How does a small helical protein grip a surface where greasy side chains lie among charged ones? The target here, a response regulator from Eubacteriales (possibly one domain of it), offers methionine and phenylalanine alongside acidic and basic residues. A partner has to cover nonpolar surface while giving each nearby charge either a counterpart or access to water.

The target sequence is: MKIAISANQEDAKLLRRLVLDYCTEYNYYPNIELFENRERIIQSMMKISYEIVIVAIDRAKGMEAVKHIHLRNPKANIIWFSDDEDFAGFAFENGVKQFALRPISKEKLEEGLQCSGIMPERSNLCSVHLKG

The starting binder, a 76-residue minibinder, is: GPQLFKLQAMYKFTVAHRFEDAGDDAGVRRAVAEAFRFYQKAVRAGVATPQNIKNVDLTLEELGKTREEAERLANQ

This is the structural model for those sequences.
Amino acid sequence: MKIAISANQEDAKLLRRLVLDYCTEYNYYPNIELFENRERIIQSMMKISYEIVIVAIDRAKGMEAVKHIHLRNPKANIIWFSDDEDFAGFAFENGVKQFALRPISKEKLEEGLQCSGIMPERSNLCSVHLKG
Amino acid sequence: GPQLFKLQAMYKFTVAHRFEDAGDDAGVRRAVAEAFRFYQKAVRAGVATPQNIKNVDLTLEELGKTREEAERLANQ
């Protein structure tokens, strides 16, 4: 499974950590690539098919990135964090699996990963269920 | 409806970012003018929120423009 993250350096590192924490807790080890320049993710998508693309870019630059990612690969599952709720309709029309407002949180990211088809196997209650 | 003006403004700002990436300042100015006209329509219609206003200012700053410059461009 290949996951791309398009965000500034700080957000990309946070999102990578949250994705890894979620996946490794359930013994998934995704290949995660970080793109701090939104044009570089489009270039990479010419060669690589990502199952999930996480976008955390505010304002019009984020809208632009989501549009181009969707046009390049309509099957990619997009998780989009933005500062502006007015993008929700646009997100729906452009194949976004989850649109979330900032701040970036563990709960919002995990919901997006689940909506994109990364579901944890049901855990034994004695080993995992009590994480709270 | 008037809510659409907000999205139209942001769409035109995406066009401005593409011209900026290409080094085409004339294209940036044209797209900012169009974006700001839609934004002004949203303001006059009473649908621009404080967050919308802040985001327009931040977007203009990213594009190297002031609100005053955008107003002048929109009135051409």

All structures and binding effects described here are computed; none is measured.

Initially, helix 1 of the binder lays Leu7, Met10, Tyr11, Thr14 and His17 across target Ala60, Lys61, Met63, Glu64 and Phe87. At either end of this stretch, binder Lys6 and Asp21 form salt bridges with target Asp86 and Arg38, respectively. Helix 3 meets the target's loop residues Arg59 and Asp83. Each step edits the best design so far, called the reference, and is compared with it.

With Lys6Arg, the modelled interface improves. This helix 1 position keeps its salt bridge to target Asp86, now through a guanidinium group, which reaches farther and offers more hydrogen-bond donors than lysine's amine. Elsewhere, binder Met10 gains contact with target Met63, and binder Arg18 and Gln51 gain hydrogen bonds to target His68 and Asp83, while the bond from binder Asn52 to Asp86 disappears. The benefit may therefore include a small resettling of the whole binder. This variant becomes the reference.

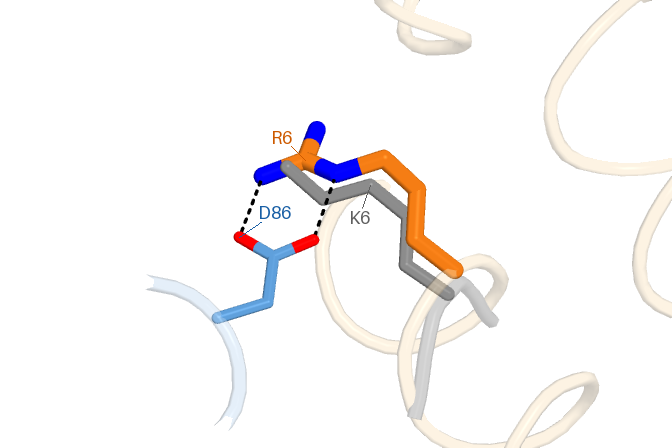
Lys6Arg beside target Asp86, with the old side chain gray, the new one orange and target residues blue, as in all the close-ups. These views use one predicted model apiece and draw its polar contacts as dashes; the discussion ignores those that don't recur across predictions.

Thr59Ala, in helix 3, is predicted to be severely damaging. The binder's threonine only grazes target Arg59 and Ala60, yet with alanine no reliable binding arrangement emerges. So little contact does not explain the loss, though threonine might support the binder's own packing. The reference keeps Thr59.

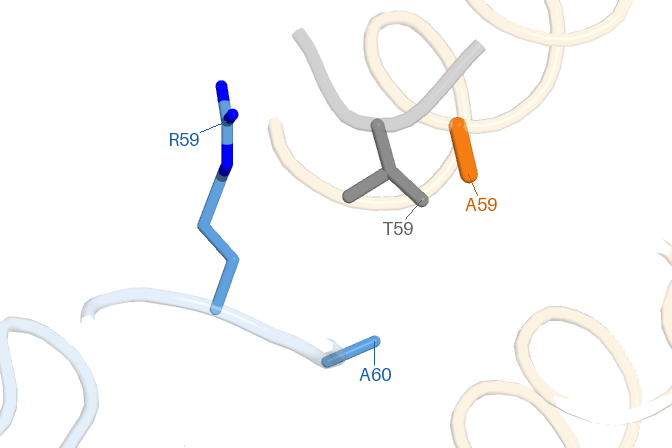
Thr59Ala in the binder, near target Arg59 and Ala60.

The next edit, His17Arg, is predicted to destabilize the complex greatly. Histidine rests against target Ala60 and Lys61, whereas the arginine variant cannot be placed with confidence. A long, positively charged side chain is plausibly a poor neighbor for Lys61 and the nearby target Arg38 and Arg59. The edit is dropped.

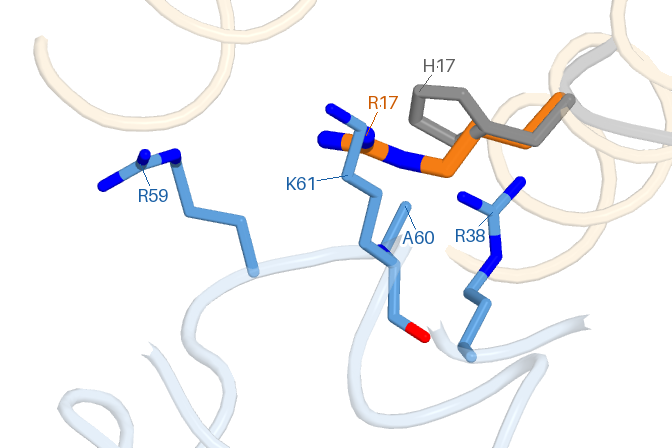
His17Arg overlaid on the reference pose, with target Arg38, Arg59, Ala60 and Lys61.

Under Arg6Glu, the modelled interaction gets much weaker, and no dependable docking remains. The edit replaces the salt-bridge partner of target Asp86 with another carboxylate. Attraction presumably turns to repulsion, and Arg6 stays.

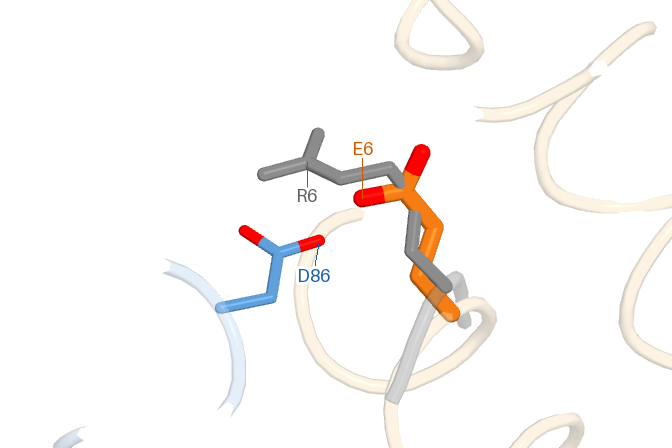
Arg6Glu superimposed on the reference pose, facing target Asp86.

Asp21Glu is predicted to be tolerated, with no clear gain or loss. On helix 1, the aspartate pairs with target Arg38 but also lies near the like charges of target Glu39 and Glu64. The longer glutamate gives up the salt bridge and is no longer close to Glu64, although it still touches Glu39. Binder Glu62 also loses contact with target Lys61. Lost attraction and relieved repulsion may roughly cancel. The reference is unchanged.

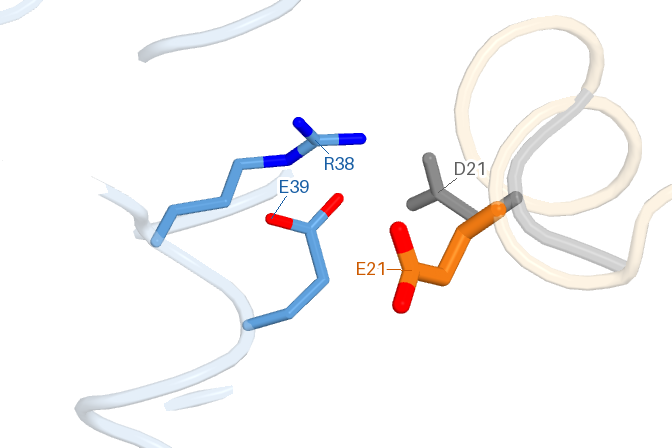
Asp21Glu next to target Arg38 and Glu39.

When Arg6Leu/Arg18Phe is introduced, the modelled interface deteriorates sharply, leaving no trustworthy placement. In the reference, Arg6 pairs with target Asp86, while Arg18 lies against target Glu64 and His68, forming a salt bridge with the first and a hydrogen bond with the second. Hydrocarbon side chains can supply none of these polar bonds. This step cannot divide the blame between the edits, and neither is kept.

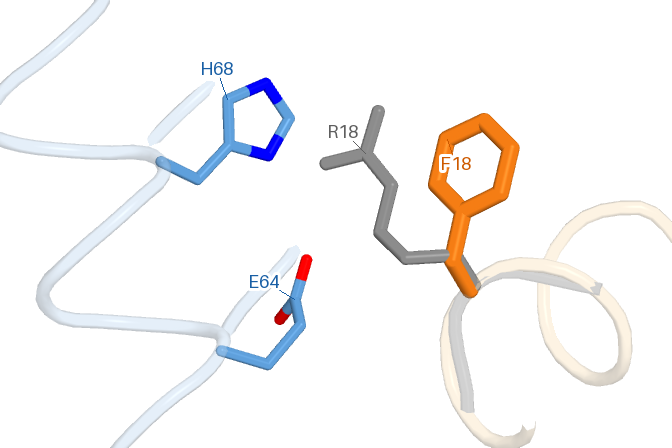
Arg18Phe, from Arg6Leu/Arg18Phe, laid onto the reference pose near target Glu64 and His68.

Tyr11Leu is predicted to be advantageous. In the reference, this helix 1 tyrosine makes only glancing contact with target Met63; leucine packs against both Met63 and Phe90. A smaller, wholly nonpolar side chain seems to fit this patch better, a reminder that more bulk need not mean more contact. Binder Gln51 also comes to rest on target Asp84, while the Arg18 hydrogen bond to target His68 and the Glu62 contact with target Lys61 are lost. Leu11 joins Arg6 in the new reference.

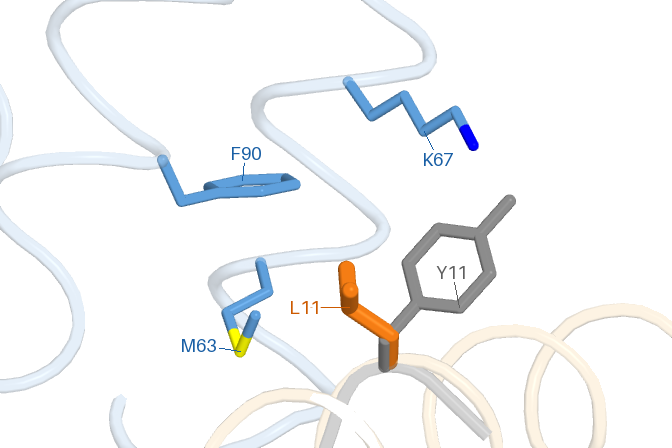
Tyr11Leu among target Met63, Lys67 and Phe90.

The pair Leu11Ile/Glu62Tyr is predicted to be highly damaging, and the model finds no convincing complex. Isoleucine branches closer to the backbone than leucine, which could spoil the fit against target Met63 and Phe90. On helix 3, tyrosine removes the charge with which Glu62 pairs with target Arg59. Either change could be responsible, and both are discarded.

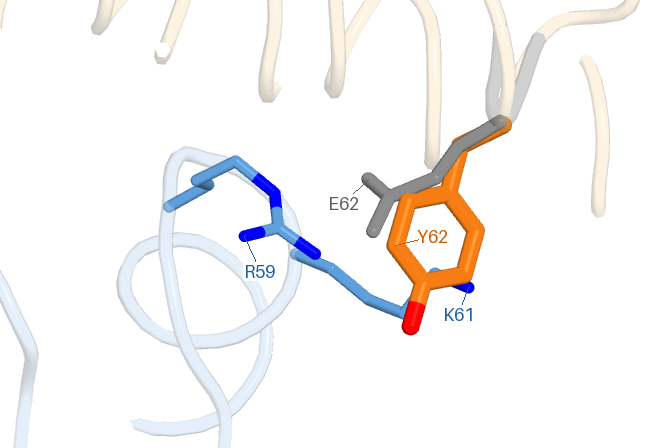
Glu62Tyr, from Leu11Ile/Glu62Tyr, overlaid on the reference pose with target Arg59 and Lys61.

Leu11Phe/Glu62Tyr makes the modelled interaction far weaker. Again no binding mode is reliable. A rigid ring replaces the leucine that nestles against target Met63 and Phe90, and the acidic partner of target Arg59 is again missing. The shared Glu62Tyr is a natural suspect, but both variants also disturb Leu11, so the cause stays open. The reference stands.

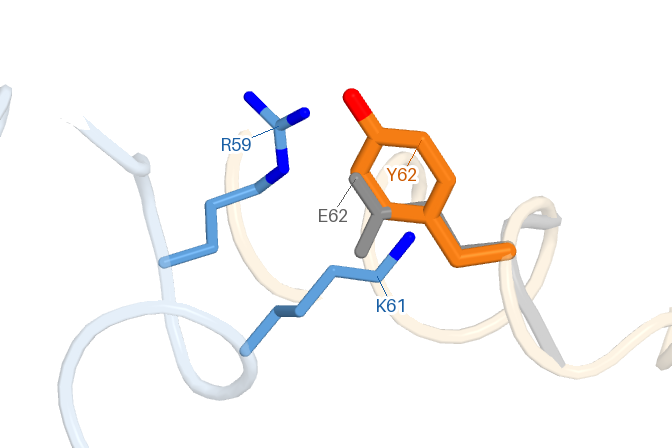
Glu62Tyr, from Leu11Phe/Glu62Tyr, set on the reference pose beside target Arg59 and Lys61.

With His17Tyr/Asn55Gln, the modelled interface deteriorates, though less drastically. Tyrosine retains histidine's contacts with target Ala60 and Lys61 and adds none. On helix 3, Asn55 lies against target Arg59 and hydrogen-bonds to Asp83 and Asp84; the longer glutamine keeps all but the Asp84 bond. Binder Met10 also withdraws from target Arg59 and Met63, and binder Gln51 loses a hydrogen bond to Asp83. The interface appears to loosen, through either edit or both, and the pair is set aside.

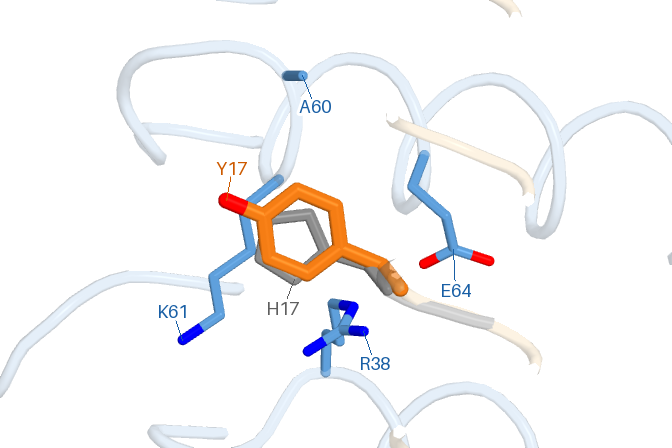
His17Tyr, from His17Tyr/Asn55Gln, with target Arg38, Ala60, Lys61 and Glu64.

Gln51Asn/Thr59Ile, both in helix 3, is predicted to destabilize the complex substantially. Gln51 hydrogen-bonds to the side chain and backbone of target Asp83 and touches Asp84, whereas asparagine, one carbon shorter, holds no lasting contact. Isoleucine packs more fully than threonine against target Arg59 and Ala60, and binder His17 gains target Glu64, but binder Met10 loses target Arg59, Ala60 and Met63. Too little reach at 51 or added bulk at 59 could be at fault. Neither edit is retained.

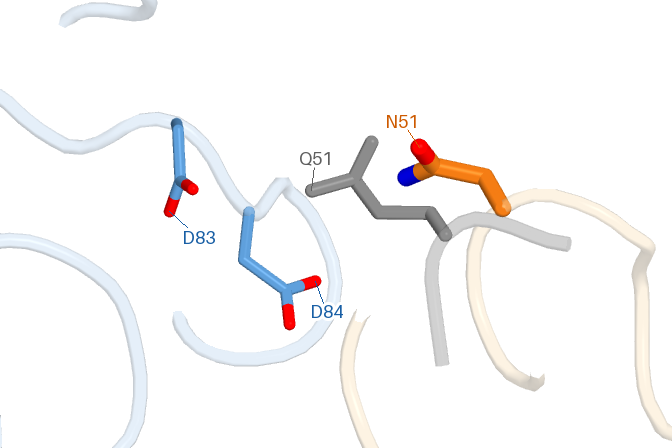
Gln51Asn, from Gln51Asn/Thr59Ile, opposite target Asp83 and Asp84.

For Leu7Arg/Glu62Tyr, the modelled interaction gets much weaker, with no credible placement on the target. Binder Leu7 only brushes target Met63, Asp86 and Phe87, so arginine brings a charge into partly nonpolar surroundings. Tyrosine once more removes the salt bridge to target Arg59. Suspicion of Glu62Tyr grows, but it has not been tested alone. The reference remains as it was.

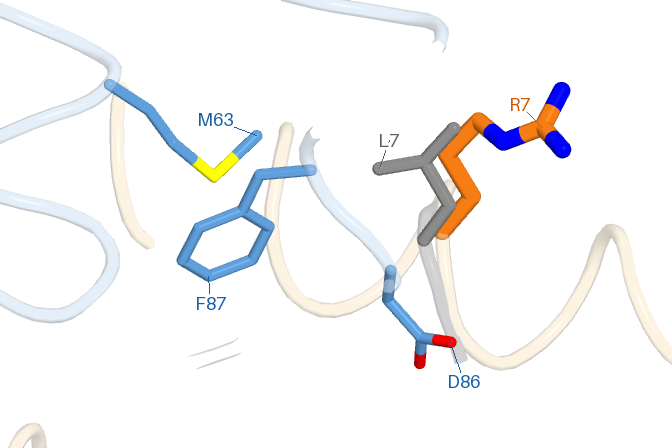
Leu7Arg, from Leu7Arg/Glu62Tyr, superimposed on the reference pose with target Met63, Asp86 and Phe87.

Arg6Leu by itself is predicted to be severely damaging. Leucine cannot replace the salt bridge to target Asp86, and no confident complex forms. Since a neutral residue fails as glutamate did, avoiding repulsion appears insufficient: the position seems to need a positive charge. This edit could also account for the earlier double-edit result, leaving the effect of Arg18Phe unknown. Arg6 is retained.

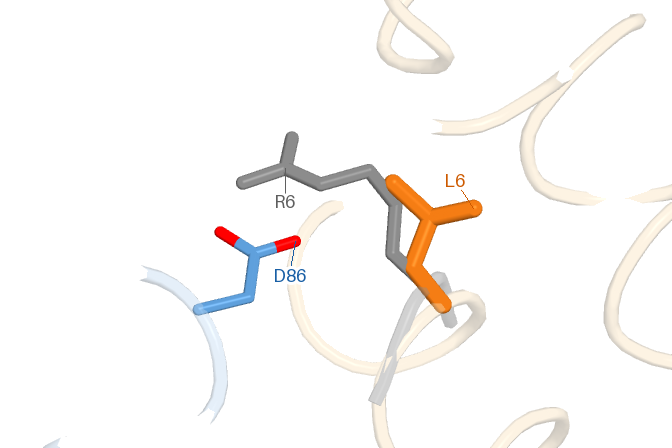
Arg6Leu laid onto the reference pose, beside target Asp86.

His17Phe/Gln51Arg is predicted to stabilize the complex. Phenylalanine keeps histidine's contacts with target Ala60 and Lys61 and extends them to Arg38 and Glu64, probably by lying along the hydrocarbon stems of the charged residues. Arginine at 51 keeps the hydrogen bond to the backbone of target Asp83 and the contact with Asp84. It loses the bond to the Asp83 side chain but brings positive charge to an acidic loop. Meanwhile, binder Met10 leaves target Arg59 and Ala60, and binder Asn55 loses its bond to Asp84. Both edits enter the reference, and their contributions cannot be separated.

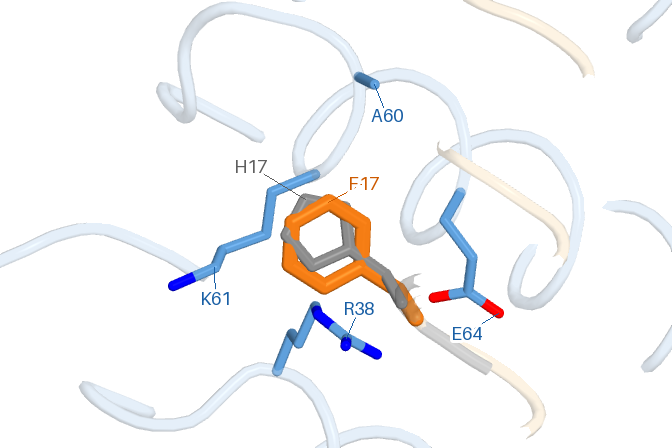
His17Phe, from His17Phe/Gln51Arg, amid target Arg38, Ala60, Lys61 and Glu64.

On making Arg6Thr/Asn55Gln, the modelled interface deteriorates greatly. Threonine, short and uncharged, has no persistent target contact where arginine pairs with Asp86. Glutamine preserves what Asn55 does here, touching target Arg59 and hydrogen-bonding to Asp83. Binder Thr14 and Arg51 also lose target Ala60 and Asp84, respectively. Given the other variants at 6, the missing salt bridge is the likelier cause, although Asn55Gln may contribute. The pair is dropped.

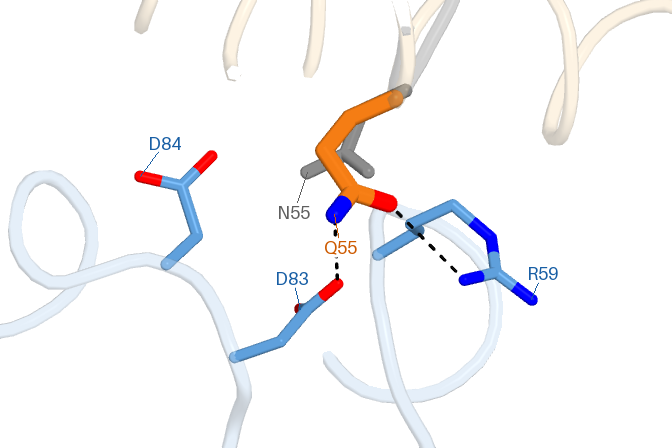
Asn55Gln, from Arg6Thr/Asn55Gln, with target Arg59, Asp83 and Asp84.

Leu7Pro is predicted to be tolerated, leaving the interface about as good as before. Leucine skims target Met63 and Asp86, whereas proline packs against Phe90. Binder Met10 gains target Asp86, but Met10 and Leu11 both lose target Met63, and binder Thr14 loses target Ala60. Proline usually disrupts helices and may be acceptable here because it sits fairly near the start of helix 1. With no clear gain, Leu7 stays.

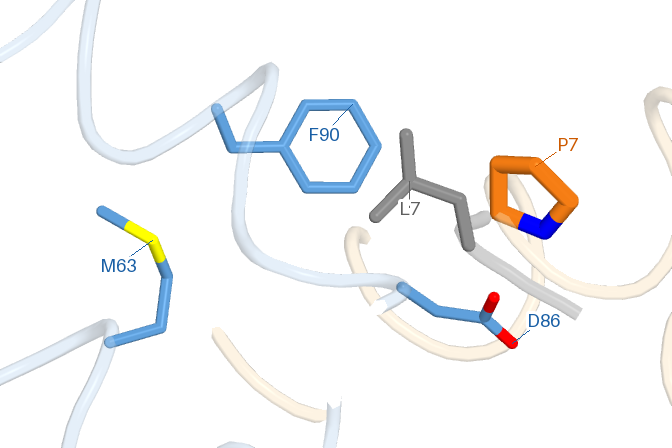
Leu7Pro near target Met63, Asp86 and Phe90.

The best design overall carries Lys6Arg/Tyr11Leu/His17Phe/Gln51Arg. Its interface is modelled with confidence and is predicted to be far better than the starting one.

Its sequence is: GPQLFRLQAMLKFTVAFRFEDAGDDAGVRRAVAEAFRFYQKAVRAGVATPRNIKNVDLTLEELGKTREEAERLANQ

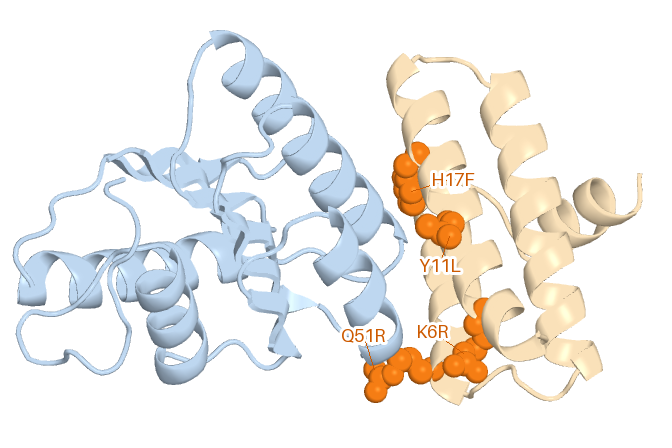
The whole final complex, with the target pale blue, the binder pale orange and side chains that differ from the start as orange spheres.

For this target, the predictions favor a nonpolar center held between complementary charges. On binder helix 1, the clearest requirement is a positive residue at 6, preferably arginine, facing target Asp86. Met10, Leu11 and Thr14 cover the patch around target Met63, Phe87 and Phe90, with leucine preferred to tyrosine at 11. Phenylalanine at 17 spans target Arg38, Ala60, Lys61 and Glu64, and binder Arg18 pairs with Glu64. On helix 3, the models favor a long hydrogen-bond donor at 51 for target Asp83, with Asn55 bonding to the same residue and Leu58 and Glu62 engaging target Arg59. The preferences for Phe17 and for the residues at 51, 55 and 62 rest on combined edits and are less certain.

The predictions argue against acidic or neutral residues at binder position 6, arginine at 17 and alanine at 59, and more tentatively against tyrosine at 62 or a shorter side chain at 51. Positions 7 and 21 show some latitude, accepting proline and glutamate, respectively, without a predicted gain.